The target is Ubiquitin-related modifier 1 homolog from Chlamydomonadales.

Target sequence: MVKVKIEFSGGLELLFGNQKQHDVDVPVQEGKQLTAGHLIAWTRDNMLRERPELFVKGHTVRPGILVLINECDWELSGATESTISDGDVVVFISTLHGG

Starting nanobody, numbered sequentially along the chain: QGQLVESGGGLVQPGGSLRLSCADAGDLIGKRLSAWYRQAPGKERELVARIEPSGAIVYADFVKGRFTISRDNAKSTLYLQMNSLKPEDTAMYYCARVQRGEGLSLYWGQGTRVTVSA

Computed backbone of the complex, before any changes:
């Protein structure tokens, strides 16, 4: 299990019960690390209940969604390949509701 | 929070150049992740470029070297130099900055219009 705080904003929270912050325990196979891509898939399958096209495209987030891992742009740590460690904060920011 | 104010938009011919500016009265450019987004009529708002406090930069694929994001931390101002403009670049361009409140979110400017047309 990896403990992660997930945050949604910019309208994305509406797809997740209008709750911005979620503390979750993500199952991980023995001997493996949690990646951001795995977290996205898990989030889609276990938390998202409507309009999956507004959150995911293929194996990643919809274009235009900003993904921060501990306030750092995930592209700088490998995007979907970024390692997610216990206690990390992962934020998804969309443009579904401007301002 | 301060207000984000974009300027520098206008009408330009294909192949032309424009430089957009975004002044941040909140003095947080350089201290928070900042970005340019755009929205064409009838389309979704999309990322153009973003810059981290560290100076690390990410561009959208469609930029293909035509646009350059930069900033002046002393003036708390974000820039977008746009070269080789195409009609498909016609859009409202928005400055955005990460802000912290209840959680992390984007704070938006009002936008500046760019029209690329003969």
């Amino acid at each position: 299990m990896v403990k992660v705080k997930i945050e949604f904003s910019g309208g994305l929270e509406l797809l997740f019960g209008n709750q911005k912050q979620h503390d979750v325990d993500v199952p991980v196979q023995e001997g493996k690390q949690l990646t951001a891509g795995h977290l996205i898939a898990w989030t889609r399958d276990n938390m998202l209940r409507e309009r999956p096209e507004l959150f995911v495209k293929g194996h990643t987030v919809r274009p235009g969604i900003l993904v921060l891992i501990n306030e750092c742009d995930w592209e700088l740590s490998g995007a979907t390949e970024s390692t997610i460690s216990d206690g990390d904060v992962v934020v998804f920011i969309s443009t579904l509701h401007g301002g | 929070q301060g207000q984000l104010v974009e300027s520098g938009g206008g009408l330009v011919q294909p192949g032309g150049s424009l430089r957009l500016s975004c002044a941040d009265a909140g003095d947080l450019i350089g201290k928070r992740l900042s970005a340019w987004y755009r929205q064409a009529p009838g389309k979704e708002r999309e990322l153009v470029a973003r810059i981290e406090p560290s100076g690390a930069i990410v561009y959208a694929d469609f930029v293909k070297g035509r646009f350059t994001i930069s900033r002046d931390n002393a003036k708390s101002t974000l820039y977008l130099q746009m070269n080789s403009l195409k009609p498909e670049d016609t859009a409202m361009y928005y400055c955005a900055r990460v802000q912290r409140g209840e959680g992390l979110s984007l704070y938006w400017g009002q936008g500046t219009r760019v029209t690329v047309s003969a």

All structures and binding effects here are predictions from evaluating modelled interfaces, not measurements.

The first trial makes the substitution E52S in the binder's CDR2, where Glu52 lies against the target's Cys72 and Leu76 and hydrogen-bonds to the backbone of Asp73. The change is predicted to be highly advantageous and becomes the baseline, the design on which further substitutions are made and judged. Ser52 only grazes Leu76, while the binder's Leu33 and Leu106 gain contacts with target Asp73 and Leu66, respectively. Glutamate was probably too large for this spot, and its charge may have been unwelcome beside Asp73.

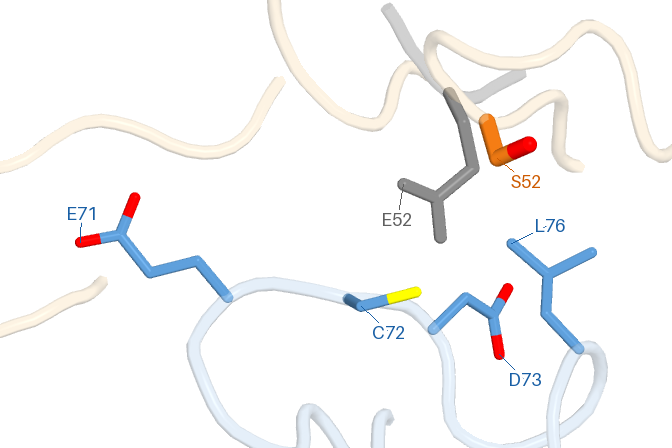
E52S is shown with the old side chain in gray, the new one in orange, and target residues Glu71, Cys72, Asp73 and Leu76 in blue. In every panel, a dashed line is a polar contact in that particular model; the text goes by what most predictions agree on, which may be fewer bonds.

A56L/L104R alters two loops. Ala56 in CDR2 touches the target's helical Leu76, while Leu104 in CDR3 rests on target Glu71 and Val91 and makes backbone hydrogen bonds to Glu7 and Ser9. The pair ranks far lower. Leu56 reaches Glu75 as well as Leu76. Arg104 forms salt bridges with Glu7 and Glu71, but its backbone bond to Glu7 is gone, as is the bridge from binder Arg100 to Glu71. A charge beside nonpolar Val91 may be costly, although neither substitution can be blamed alone.

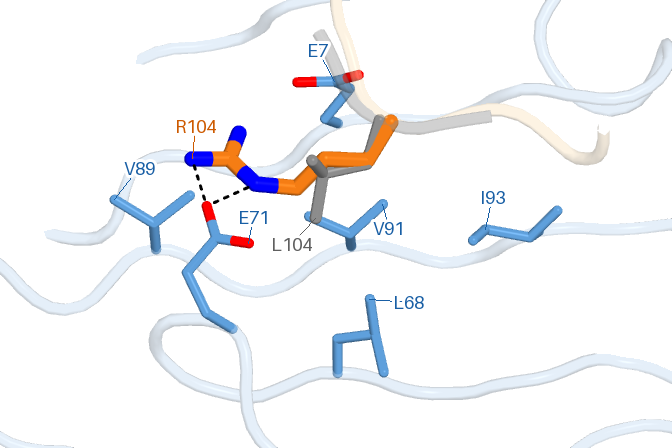
L104R is shown among target residues Glu7, Leu68, Glu71, Val89, Val91 and Ile93.

L106P replaces a CDR3 leucine that sits against Leu66 and Ile93 on the target's strands. It is expected to hurt badly. Proline keeps Ile93 and meets Gly10 but gives up Leu66; elsewhere, binder Val98 gains Ile93 and binder Arg50 loses its packing against Asp73. The short ring likely covers this hydrophobic patch less well and may also distort the backbone.

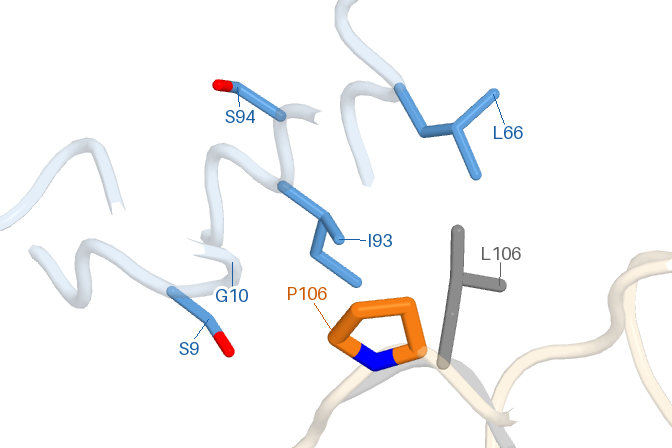
L106P is shown with the target's Ser9, Gly10, Leu66, Ile93 and Ser94.

G103V adds a side chain in CDR3, where glycine has only a glancing contact with target Glu7. The variant ranks higher and becomes the baseline. Val103 lies against Glu7, Lys20 and Gln21, and binder Arg100 gains a salt bridge to Glu7. These polar target side chains have hydrocarbon stems, which a compact nonpolar group can plausibly cover.

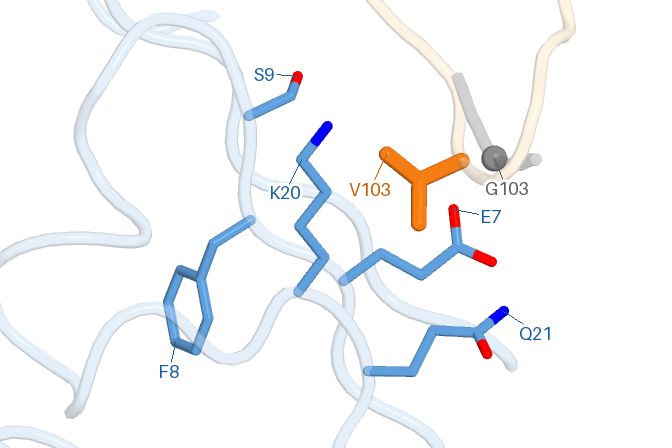
G103V is shown beside target residues Glu7, Phe8, Ser9, Lys20 and Gln21.

In CDR1, L33N exchanges a leucine that leans on target Asp73 for a small amide. This is predicted to be damaging. Asn33 hydrogen-bonds to the backbone of target Glu71, but the Asp73 contact disappears, along with a bond from binder Trp108 to the backbone of target Gly98. The new bond apparently does not repay what is lost in this setting.

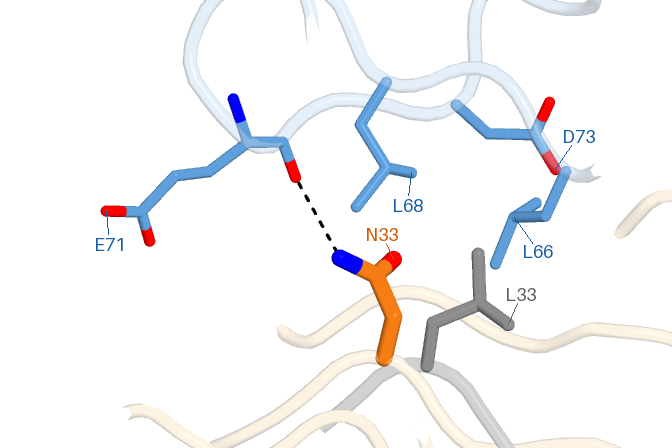
L33N is shown near the target's Leu66, Leu68, Glu71 and Asp73.

R100Y removes the CDR3 arginine that forms salt bridges with target Glu7 and Glu71. The substitution is predicted to be tolerated, and the baseline stays as it is. Tyr100 hydrogen-bonds to Glu71, while binder Trp108 loses touch with target Gly98. Either the hydrogen bond compensates, or the bridges contribute little.

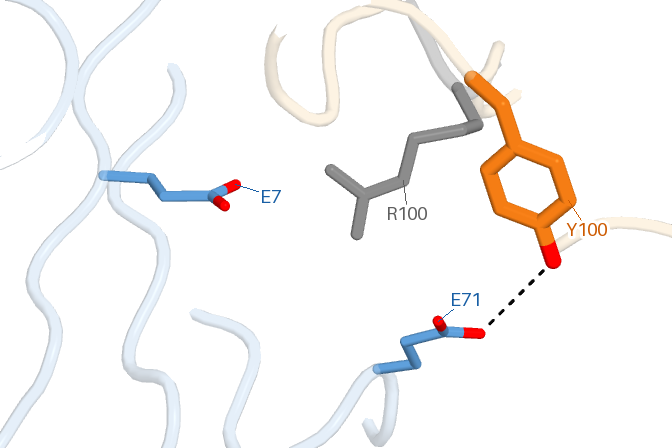
R100Y is shown with target Glu7 and Glu71.

R100S puts a much shorter side chain in place of the same bridging arginine. It ranks about level with the baseline and is not kept. Ser100 has no stable contact with the target, binder Leu104 loses its backbone bond to Glu7, and Trp108 again leaves Gly98. This suggests that the salt bridges bring little net benefit, perhaps because water solvates those charges nearly as well.

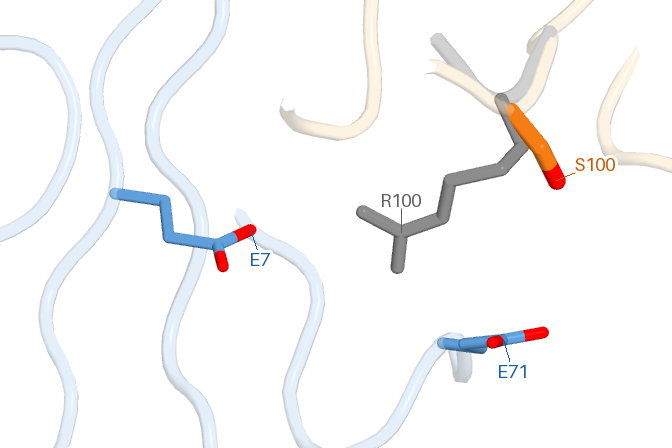
R100S is shown opposite the target's Glu7 and Glu71.

E102D shortens a CDR3 glutamate that only brushes target Lys20 and Gln21. The predicted effect is neutral, so Glu102 stays. Aspartate makes a salt bridge with Lys20 and a backbone hydrogen bond to Gln21. Pairing with a flexible loop lysine may cost about as much in lost motion and hydration as it returns.

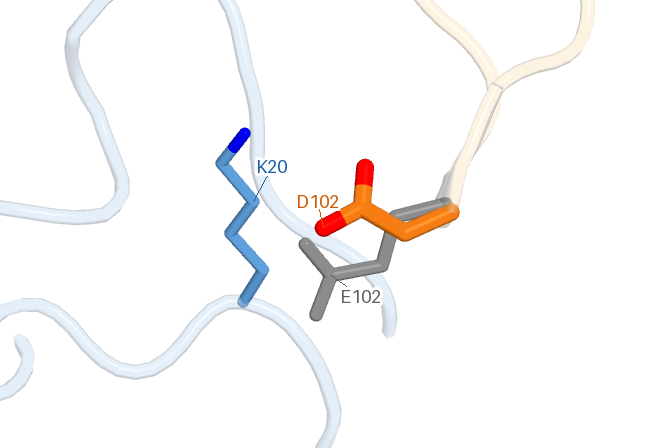
E102D is shown next to target Lys20.

S52F places an aromatic ring where the binder's serine just reaches target Leu76. It is predicted to be severely damaging. Phe52 presses against Asp73 and Leu76, but binder Leu33 and Ala56 lose their respective contacts with those residues, and a new contact between framework Glu44 and target Leu96 does not make up the difference. As with glutamate, a large side chain here seems to keep its neighbors from settling onto the target.

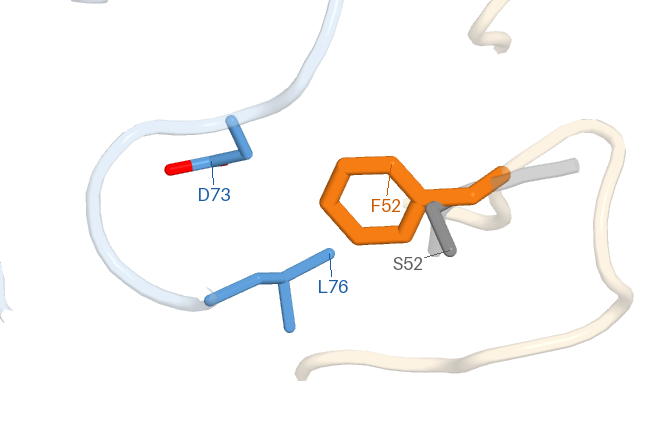
S52F is shown against target Asp73 and Leu76.

V58R changes a CDR2 valine that touches Glu75 on the target's helix. The variant ranks about the same and is not carried forward. Arg58 preserves that contact and adds both a salt bridge to Glu75 and a hydrogen bond to its backbone, while binder Trp108 parts from target Gly98. Once more, an added charge pair appears to bring little net gain.

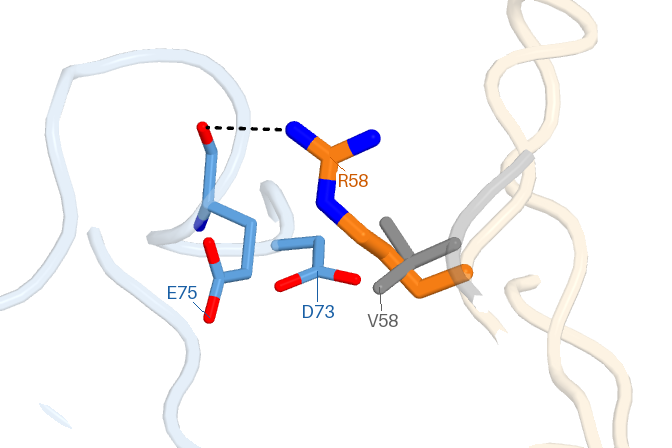
V58R is shown with the target's Asp73 and Glu75.

S52G/V98L combines a change at Ser52, which skims target Leu76, with one at CDR3 Val98, which contacts Leu68 on a target strand. Together they are expected to help, and both enter the baseline. Gly52 makes no lasting contact, Leu98 remains on Leu68, and binder Trp108 loses its hydrogen bond to target Gly98. Leucine may fill the hydrophobic space more fully, or glycine may give CDR2 more room; the trial does not separate the two.

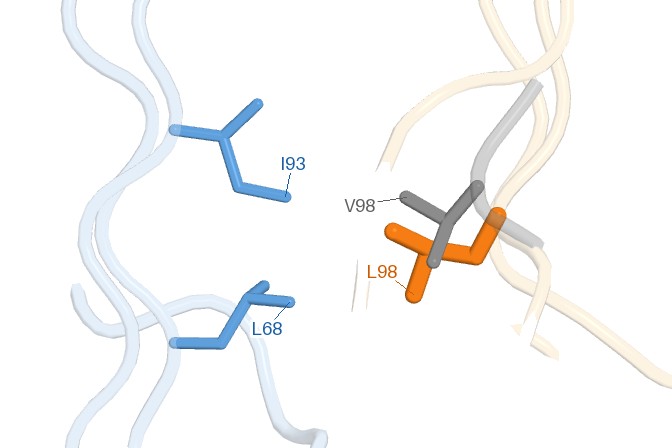
V98L is shown beside target Leu68 and Ile93.

L33N now returns on the new baseline, in which Leu33 lies only loosely near target Leu66, Leu68 and Asp73. This time it is predicted to be tolerated, though it is not adopted. Asn33 again bonds to the backbone of target Glu71. With leucine already less engaged, there is presumably less to lose, so the same substitution can fare differently as its surroundings change.

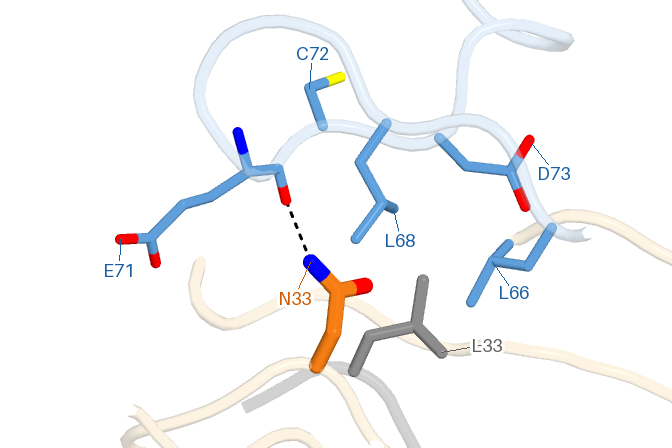
L33N is shown on this baseline with target Leu66, Leu68, Glu71, Cys72 and Asp73.

V103N introduces an amide where the binder's valine covers target Glu7, Lys20 and Gln21. It ranks far lower. Asn103 retains only the Lys20 contact. A polar group that sheds water without gaining a hydrogen bond is a likely liability here.

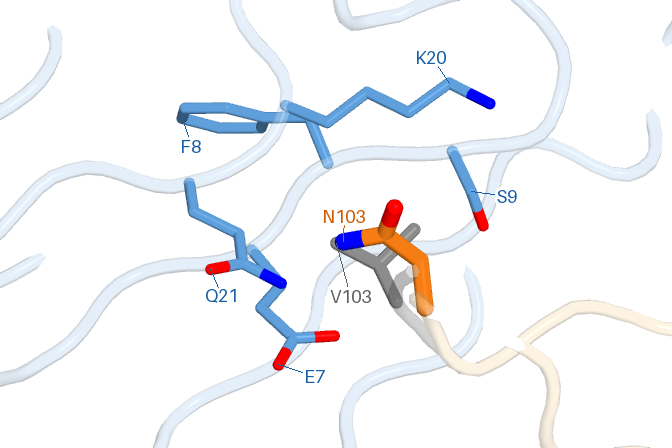
V103N is shown among the target's Glu7, Phe8, Ser9, Lys20 and Gln21.

V103G takes away the valine side chain from those same target residues, restoring the starting glycine. The reversal is expected to hurt. Gly103 scarcely reaches Glu7, which supports the value of valine's packing. Glycine nevertheless costs less than asparagine, suggesting that an empty space is easier to accept than a mismatched polar group.

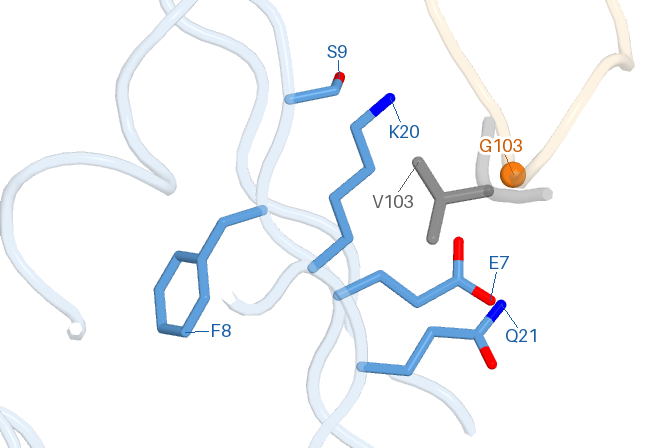
V103G is shown with target residues Glu7, Phe8, Ser9, Lys20 and Gln21.

V103Q sets a longer amide in valine's place against target Glu7, Lys20 and Gln21. It is predicted to be very damaging. Gln103 touches Ser9 and Lys20, while the backbone bonds from binder Glu102 to Gln21 and binder Leu104 to Glu7 vanish, as does the contact of binder Leu106 with Ile93. The poor fit seems to spread along CDR3.

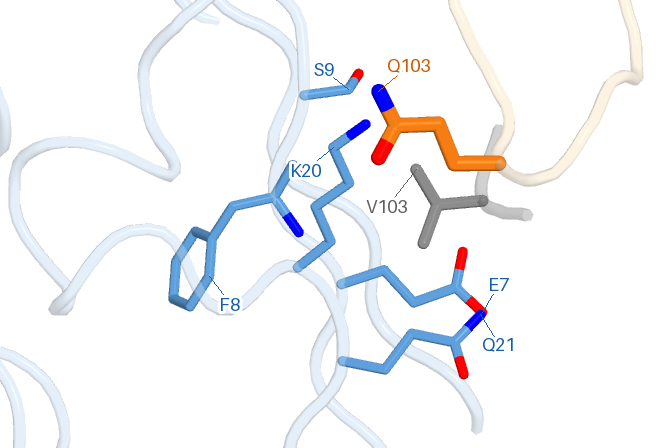
V103Q is shown near the target's Glu7, Phe8, Ser9, Lys20 and Gln21.

R50F replaces a CDR2 arginine that lies along target Leu66 and Asp73 and forms a salt bridge with the latter. The variant ranks much lower. Phe50 still touches Asp73, but has neither the bridge nor the Leu66 contact. Arginine probably suits this mixed surface because it offers both a long stem for packing and a charge for the aspartate.

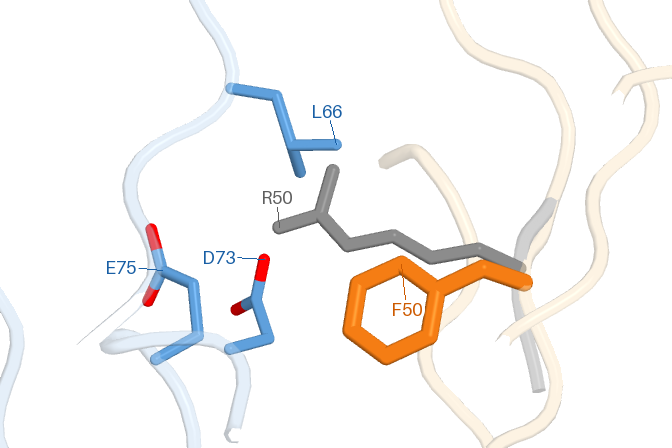
R50F is shown with target Leu66, Asp73 and Glu75.

E102L removes the charge from a CDR3 residue whose backbone, in the present baseline, hydrogen-bonds to target Gln21. It is expected neither to help nor to hurt, and the baseline is unchanged. Leu102 keeps the bond and also rests against Gln21. An interaction made through the main chain would explain why side-chain identity matters so little here.

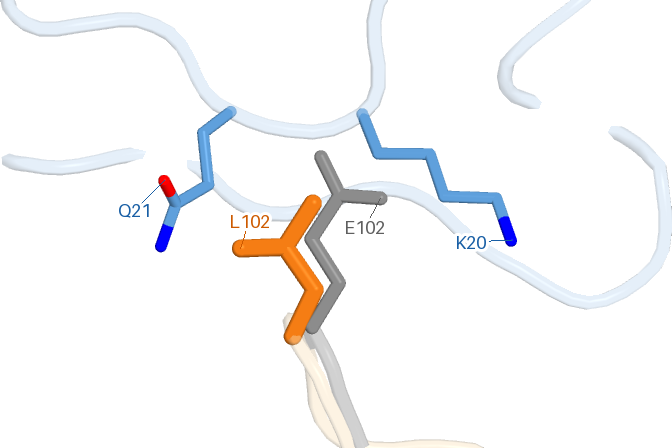
E102L is shown beside the target's Lys20 and Gln21.

R50Y/L104Q changes both the binder arginine that engages target Leu66 and Asp73 and the leucine that covers target Glu71 and Val91. The combination is predicted to be strongly damaging. Tyr50 touches Asp73 without a salt bridge and misses Leu66. Gln104 keeps the backbone bonds to Glu7 and Ser9 and the Val91 contact, but loses Glu71. Given R50F, the loss of arginine could be explanation enough, so the effect of glutamine remains uncertain.

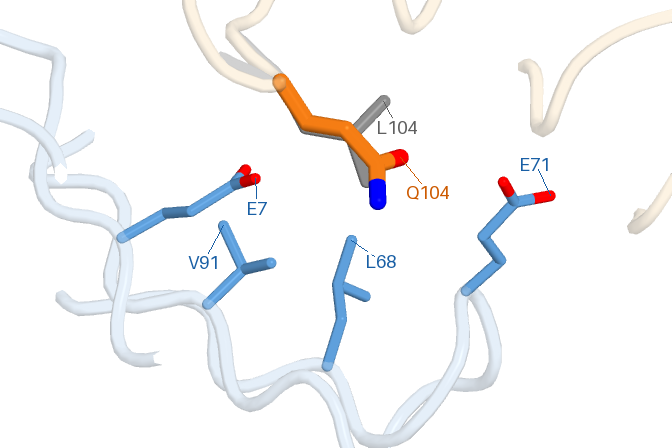
L104Q is shown among target residues Glu7, Leu68, Glu71 and Val91.

A56G/V103T trims the binder alanine that touches target Leu76 and puts a hydroxyl in place of a methyl on the valine facing Glu7, Lys20 and Gln21. The pair ranks lower. Gly56 hardly meets Leu76, whereas Thr103 keeps all of valine's partners. The cost could come from lost packing on the helix, added polarity in CDR3, or both.

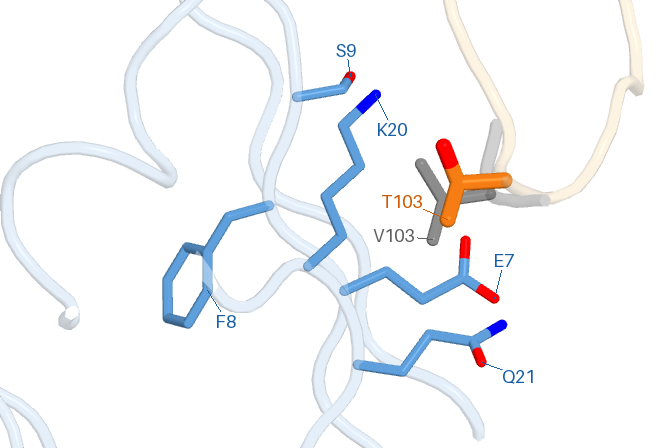
V103T is shown against the target's Glu7, Phe8, Ser9, Lys20 and Gln21.

The best design overall carries E52G/V98L/G103V. It ranks far higher than the starting nanobody, and its interface is predicted with confidence.

Final sequence: QGQLVESGGGLVQPGGSLRLSCADAGDLIGKRLSAWYRQAPGKERELVARIGPSGAIVYADFVKGRFTISRDNAKSTLYLQMNSLKPEDTAMYYCARLQRGEVLSLYWGQGTRVTVSA

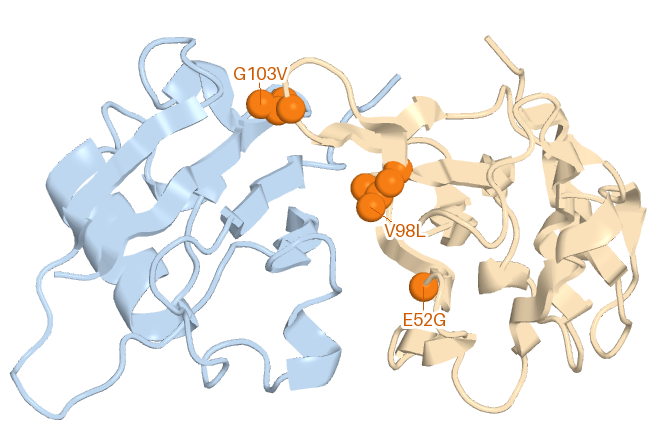
The whole final complex is shown with the target in pale blue, the binder in pale orange, and side chains that differ from the start as orange spheres.

Against this target, the predictions favor a CDR3 that lays nonpolar side chains across the strands: Leu98 on target Leu68, Leu104 on Val91, and Leu106 on Leu66 and Ile93, with backbone hydrogen bonds from Leu104 to Glu7 and Ser9. The evidence for Leu98 and Leu104 comes only from paired substitutions. Binder position 103 does best with compact, nonpolar valine against target Glu7, Lys20 and Gln21. In CDR2, the favored arrangement is Arg50 paired with target Asp73, together with a very small residue, glycine or serine, at position 52.

Binder positions 58, 100 and 102 accept the alternatives tried, and salt bridges gained or lost there make little predicted difference, while tolerance at position 33 depends on its surroundings. The predictions disfavor bulk at binder position 52, an aromatic ring in place of Arg50, an amide or a missing side chain at 103, and proline at 106.